Engineer: Which surface does this 71-residue minibinder cover? Its target is the toxin component of an Actinomycetes toxin-antitoxin system.

The target sequence is MQIYVLPRVHERHPDLSDEDVLTAFASVMTDARRDNDTWICIGLDGRGRNVEMVYRQLGDRVLIYHAMTPPTKKIKHEIERIRRNA

The starting binder is ESKDTKKFKKKLKKLKKKFENGDITEEEFREKLRKAQRKYFKKNGGKFTKEVINFIIEVLFRVRQIVERNQ

Here is the predicted structure of the unmutated complex.
């Protein structure tokens, strides 16, 4: 599994390092598939912060192109809605 | 490798095996994984090493493959 965090994540959210994002990704608490290759999820980083992430899974590659803390109400509701309709 | 890391890896391997055997659902696997991760976090100063991160991700990847029934 090859996991990539886009540089824009750090630029937009300088308080999130690669290790913070990867830690949160490894400890995903809840997730949903938004579409074919796109997933949305919330995980826990090493400082105990809840981190929302959006990523694409392309075979054995994962591209995390959005991450922020704290998670938005919008992404929480989107995950709940998708999981309810599954 | 610390004793805590060995115990954590062993716990995750057991959880993966239970899921593979059909003894627990994907949702149960994820809940128990979160509990093990939180326990490990508390004992290890809120840190996962790169080694531990990679191990967790490989386990999650394997579980997702099984859910998708990829052969």
């Amino acid at each position: 599994m090859q996991i990539y965090v886009l540089p824009r994540v750090h630029e937009r959210h300088p308080d999130l390092s690669d290790e913070d994002v990867l830690t949160a990704f490894a400890s995903v608490m809840t997730d949903a598939r938004r579409d074919n290759d796109t997933w949305i999820c919330i995980g826990l980083d090493g400082r105990g912060r809840n981190v929302e992430m959006v990523y694409r899974q392309l075979g054995d590659r994962v591209l995390i192109y959005h991450a922020m803390t704290p998670p938005t109400k919008k992404i929480k509701h989107e995950i709940e809605r998708i999981r309810r309709n599954a | 490798e610390s004793k805590d890391t060995k115990k954590f890896k062993k716990k995750l391997k057991k959880l993966k095996k239970k899921f593979e055997n059909g003894d627990i659902t994907e949702e149960e696997f994820r809940e128990k994984l979160r509990k093990a991760q939180r326990k490990y976090f508390k004992k290890n100063g809120g840190k996962f090493t790169k080694e531990v991160i990679n191990f967790i991700i490989e386990v999650l990847f394997r579980v997702r493959q099984i859910v998708e029934r990829n052969q």

Analyst: It covers a helix bearing target Leu22, Thr23, Phe25 and Ala26, the following loop, and strands carrying Met29, Asp31, Trp39, Tyr55 and Gln57. The binder lays its second and third helices across this mix of hydrophobic and polar groups. The structures and binding effects here, however believable, are computed rather than measured.

Engineer: What happens with K50E and E68D, both in the binder's third helix?

Analyst: That mutant is less likely to bind, by the model. Binder Glu68 starts with a salt bridge to target Arg33, while Lys50 has no stable partner. The shorter aspartate may reach Arg33 poorly, but the mutant cannot be placed reliably, and neither substitution can be singled out. Both are dropped.

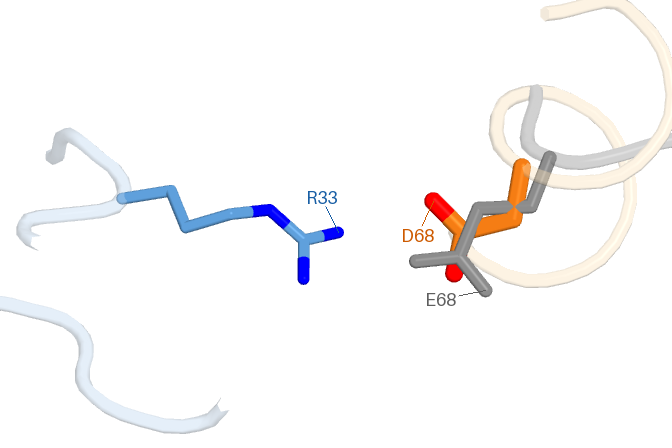
E68D is overlaid on the earlier pose, with the old side chain gray, the new one orange and target Arg33 blue. Throughout, dashed lines are the polar contacts of just the one model drawn; a bond that most other predictions lack is treated as absent in the text.

Engineer: And I56V, in the same helix?

Analyst: Predicted binding is essentially unchanged. Valine, one carbon smaller, still rests against target Ala26, and binder Phe48 now meets that alanine too. The parent sequence, meaning the best design so far, keeps isoleucine.

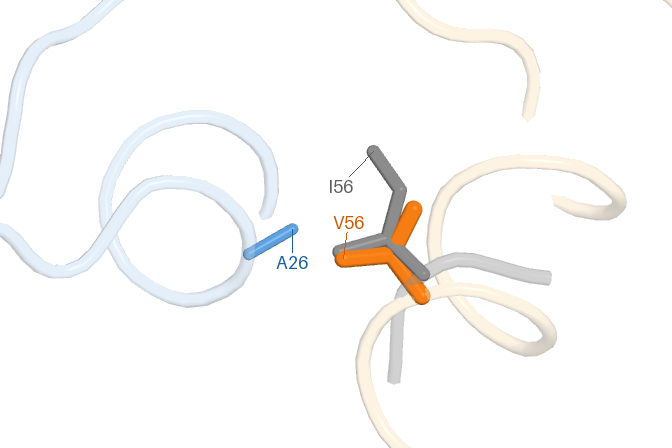
I56V is shown beside target Ala26.

Engineer: What does F61Y do, further along?

Analyst: It is predicted to diminish binding. Binder Phe61 lies against target Met1, whereas the mutant has no dependable placement. The added hydroxyl may be unwelcome in a nonpolar spot, and phenylalanine stays.

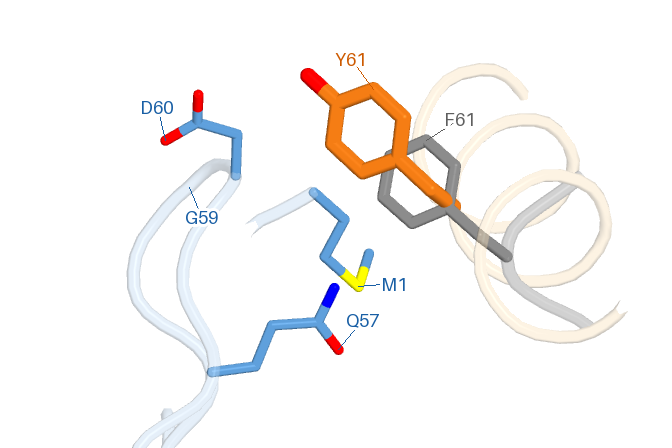
F61Y appears with target Met1, Gln57, Gly59 and Asp60.

Engineer: How about G46N, in a binder loop, with R64T in the third helix?

Analyst: By the model, binding becomes less likely. Binder Gly46 only grazes the target, but Arg64 pairs with target Asp31, leans on Trp39 and hydrogen-bonds to Tyr55 and Gln57. Threonine probably cannot span that network, though the mutant's arrangement is uncertain and the loop substitution could also matter. Neither is kept.

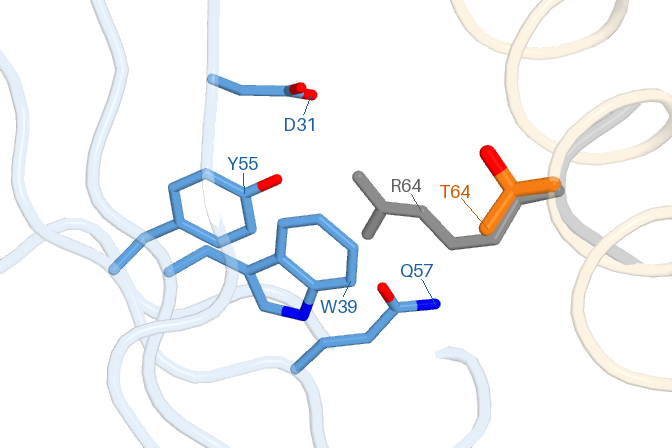
R64T is overlaid on the earlier pose near target Asp31, Trp39, Tyr55 and Gln57.

Engineer: What about D4S, in the first helix, together with F61L?

Analyst: The pair is predicted to diminish binding and is set aside. Binder Asp4 has no lasting target contact, so suspicion falls on replacing the ring that meets target Met1. Without a trustworthy structure for this double mutant, that remains an inference.

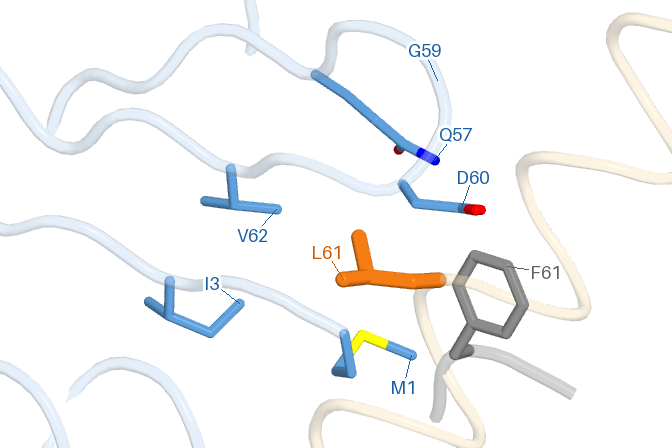
F61L is drawn with target residues including Met1, Ile3, Gln57 and Val62.

Engineer: In the second helix, how do R34W and Q37G fare?

Analyst: This mutant is less likely to bind, by the model. In the parent sequence, Arg34 rests on target Met29, while Gln37 touches Ser27 and hydrogen-bonds to the Ala26 backbone. The new contacts are unresolved. Tryptophan might be too bulky, or glycine might loosen the helix, and neither goes forward.

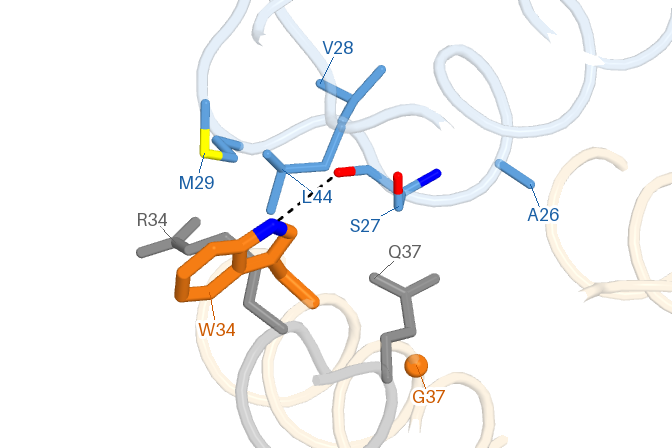
R34W and Q37G appear with target Ala26, Ser27, Val28, Met29 and Leu44.

Engineer: And I53N, in the third helix?

Analyst: Diminished binding is predicted, so Ile53 stays. It makes a hydrophobic contact with target Leu22, which polar asparagine would plausibly serve poorly, although the mutant's position on the target is unclear.

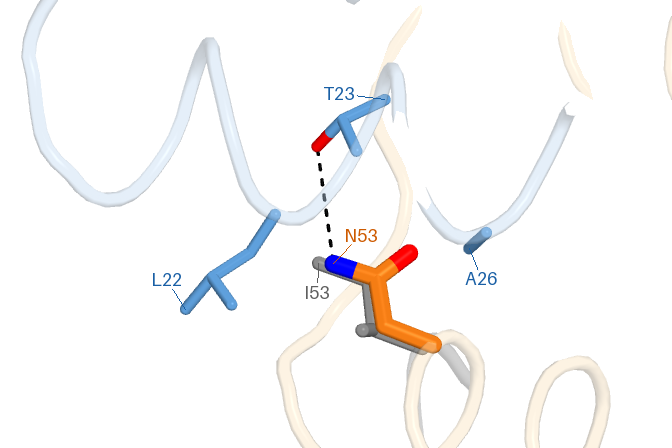
I53N is shown near target Leu22, Thr23 and Ala26.

Engineer: What comes of E58T, in that helix too?

Analyst: The mutant is about as likely to bind as the parent sequence, by the model. Binder Glu58 merely brushes target Met1, and threonine finds no regular partner, suggesting a peripheral position. The substitution is not adopted.

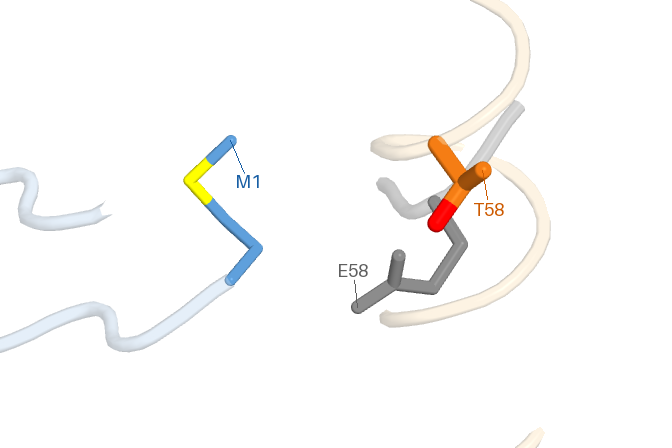
E58T is drawn beside target Met1.

Engineer: What about nearby L60R?

Analyst: It is predicted to boost binding. Binder Leu60 only skims target Phe25 and Ala26, whereas arginine hydrogen-bonds to the Phe25 backbone and lies against Val28. Its long stem and polar tip seem suited to a site offering both nonpolar surface and a backbone carbonyl. Binder Phe48 also gains contact with target Ala26, and binder Phe61 with target Tyr55. This mutant becomes the parent sequence.

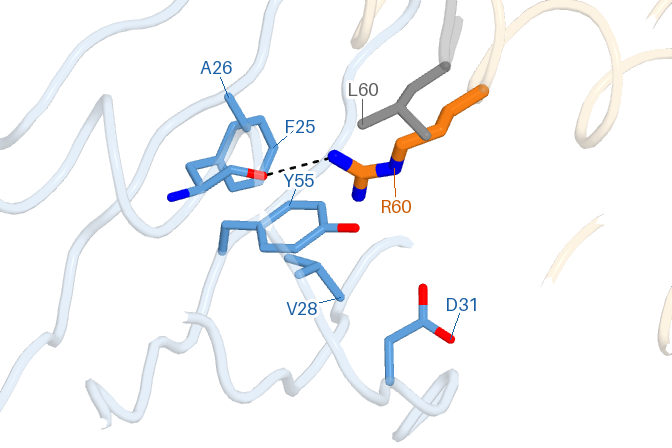
L60R appears with target Phe25, Ala26, Val28, Asp31 and Tyr55.

Engineer: How does R60K compare with that?

Analyst: Lysine makes binding less likely, by the model. It bonds to the backbone of target Ala26 instead of Phe25 and gives up Val28, while binder Phe41 loses target Thr23. Positive charge alone apparently cannot replace arginine's shape and reach, so Arg60 remains.

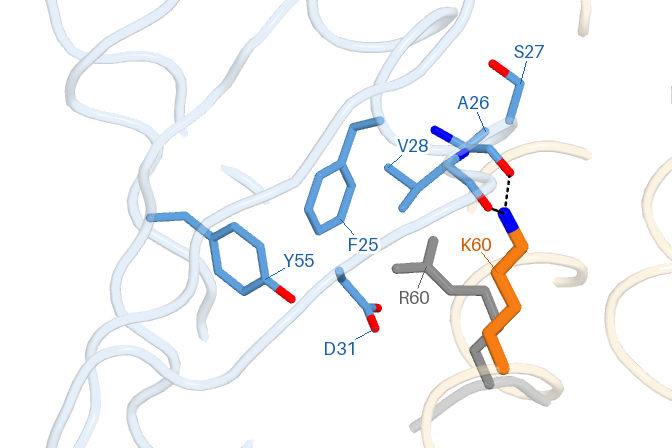
R60K is shown with target residues including Phe25, Ala26 and Val28.

Engineer: Back in the second helix, what does R34F do?

Analyst: It is predicted to boost binding greatly. Binder Arg34 touches target Met29 and hydrogen-bonds to its backbone, while phenylalanine spreads across Ser27, Val28, Met29 and Leu44. The ring seems to fit this largely hydrophobic patch better. Binder Arg38 gains a hydrogen bond to target Ser27, although binder Arg30 loses its salt bridge to target Asp31 and binder Phe41 leaves target Asp45. Phe34 joins the parent sequence.

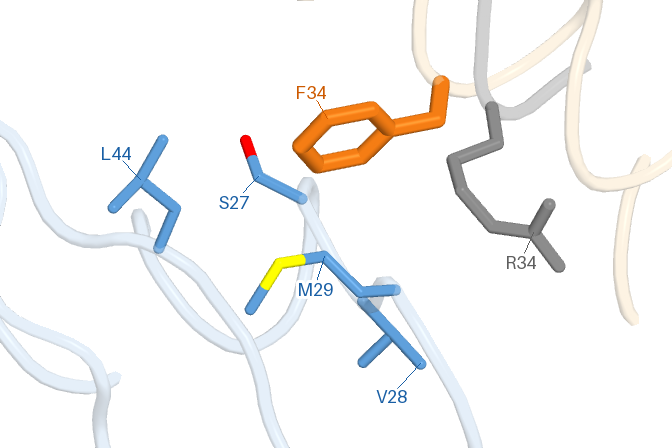
R34F is drawn with target Ser27, Val28, Met29 and Leu44.

Engineer: And I53P?

Analyst: That mutant is far less likely to bind, by the model, and is discarded. Binder Ile53 now touches target Leu22 and Ala26, but proline retains only Leu22. Binder Ile57 picks up Ala26, while Phe48 loses it and Arg38 loses target Ser27. Proline lacks a backbone amide hydrogen and may distort the helix.

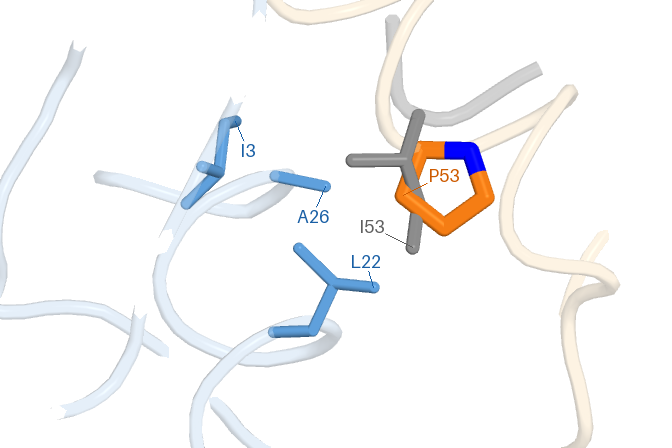
I53P appears near target Ile3, Leu22 and Ala26.

Engineer: What does F61L do by itself in this parent sequence?

Analyst: It is predicted to diminish binding sharply. Binder Phe61 now nestles among target Met1, Phe25, Tyr55, Gln57 and Val62, while leucine reaches only Met1. Binder Arg64 also loses its hydrogen bonds to target Tyr55 and Gln57. The ring probably both fills this site and helps position its neighbor, and it is retained.

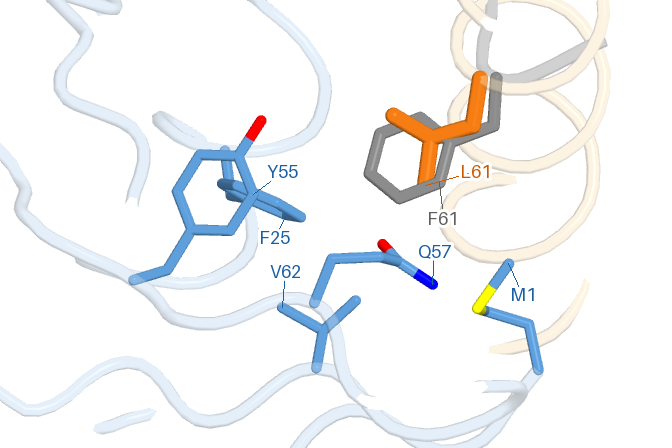
F61L is shown among target Met1, Phe25, Tyr55, Gln57 and Val62.

Engineer: And I56V in the present background?

Analyst: Here binding becomes much less likely, by the model. Isoleucine sits against target Ala26, which valine scarcely reaches. Binder Arg38 loses target Ser27, although binder Arg30 and Phe41 regain target Asp31 and Asp45, respectively. Since this substitution is neutral in the starting design, the altered interface may be less tolerant of a gap. Ile56 stays.

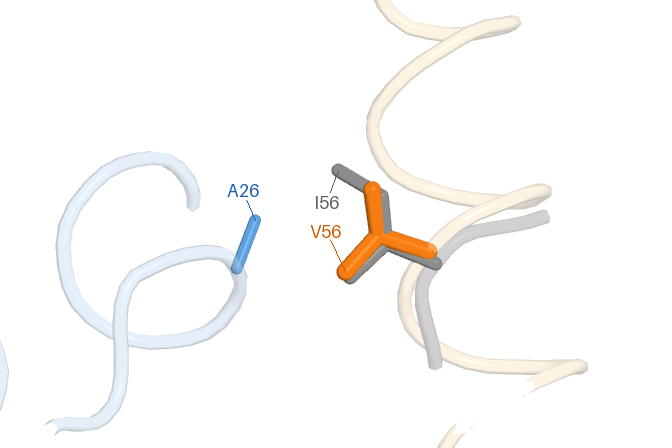
I56V is drawn next to target Ala26.

Engineer: What about Q37T in the second helix with K50M in the third?

Analyst: A large boost in binding is predicted, and both enter the parent sequence. The local contacts do not explain it. Binder Thr37 gives up glutamine's hydrogen bond to the target Ala26 backbone and only grazes Ala26 and Ser27. Met50, replacing an unengaged lysine, just brushes target Leu22. Elsewhere, binder Glu26 gains a salt bridge to target Arg83 and binder Glu68 meets target Trp39, while binder Arg64 loses its bridge to target Asp31. The binder may settle differently, but neither substitution earns separate credit.

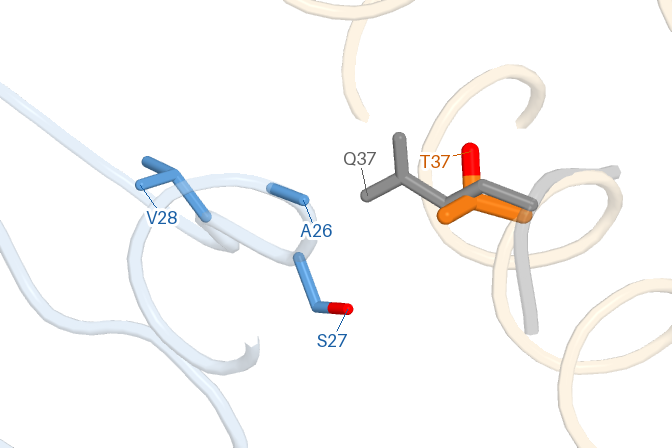
Q37T appears with target Ala26, Ser27 and Val28.

Engineer: How do M50V and R60T fare together?

Analyst: The mutant is far less likely to bind, by the model. Neither new side chain holds a target contact, so the light touch on target Leu22, the Phe25 backbone bond and the Val28 packing all disappear. New salt bridges elsewhere do not compensate. Losing binder Arg60 is a plausible cause, though M50V may contribute, and both substitutions are dropped.

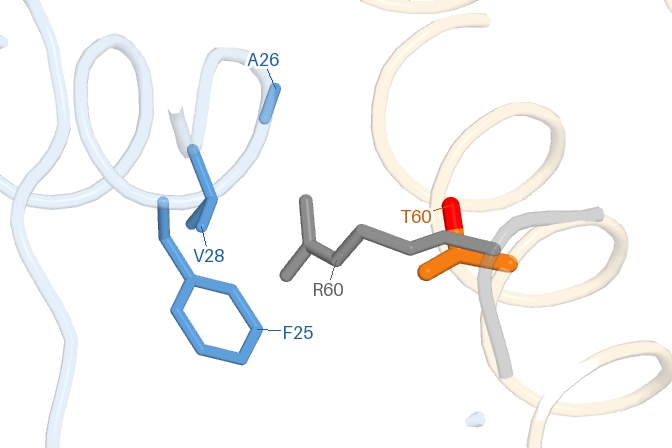
R60T is shown near target Phe25, Ala26 and Val28.

Engineer: What does R64F do?

Analyst: It is predicted to diminish binding greatly, so arginine stays. Phenylalanine keeps contact with target Trp39 and touches Asp31, but cannot reproduce arginine's hydrogen bonds to Tyr55 and Gln57. Among other shifts, binder Phe61 loses target Phe25 and binder Glu68 loses target Trp39. This site appears to need polar bonding as well as packing.

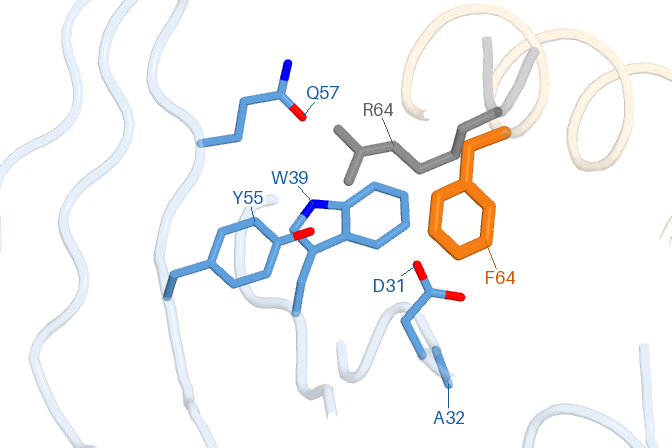
R64F is drawn with target Asp31, Ala32, Trp39, Tyr55 and Gln57.

Engineer: Which design comes out best overall?

Analyst: The one carrying R34F, Q37T, K50M and L60R, which by the model is far more likely to bind than the starting design.

Its sequence is ESKDTKKFKKKLKKLKKKFENGDITEEEFREKLFKATRKYFKKNGGKFTMEVINFIIEVRFRVRQIVERNQ

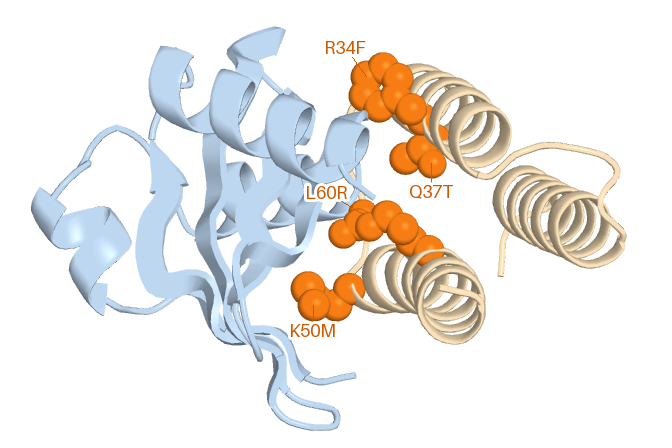
The whole final complex shows the target in pale blue and the binder in pale orange, with side chains that differ from the start as orange spheres.

Engineer: So what does this target want from a binder?

Analyst: The predictions favor phenylalanine at binder position 34, over target Met29 and Leu44, and at 61, among target Met1, Phe25 and Tyr55. They favor isoleucines at 53 and 56 against the target helix around Leu22 and Ala26, which binder Phe41 and Phe48 also help cover. Arginine suits position 60, reaching the target Phe25 backbone, and 64, bonding to target Tyr55 and Gln57. Binder Thr37 and Met50 are supported only as a pair.

The predictions disfavor asparagine or proline at 53, leucine or tyrosine at 61, lysine at 60, phenylalanine at 64 and, once Phe34 and Arg60 are present, valine at 56. Extra salt bridges do not appear to make up for losing close hydrophobic packing or the hydrogen bonds of Arg60 and Arg64.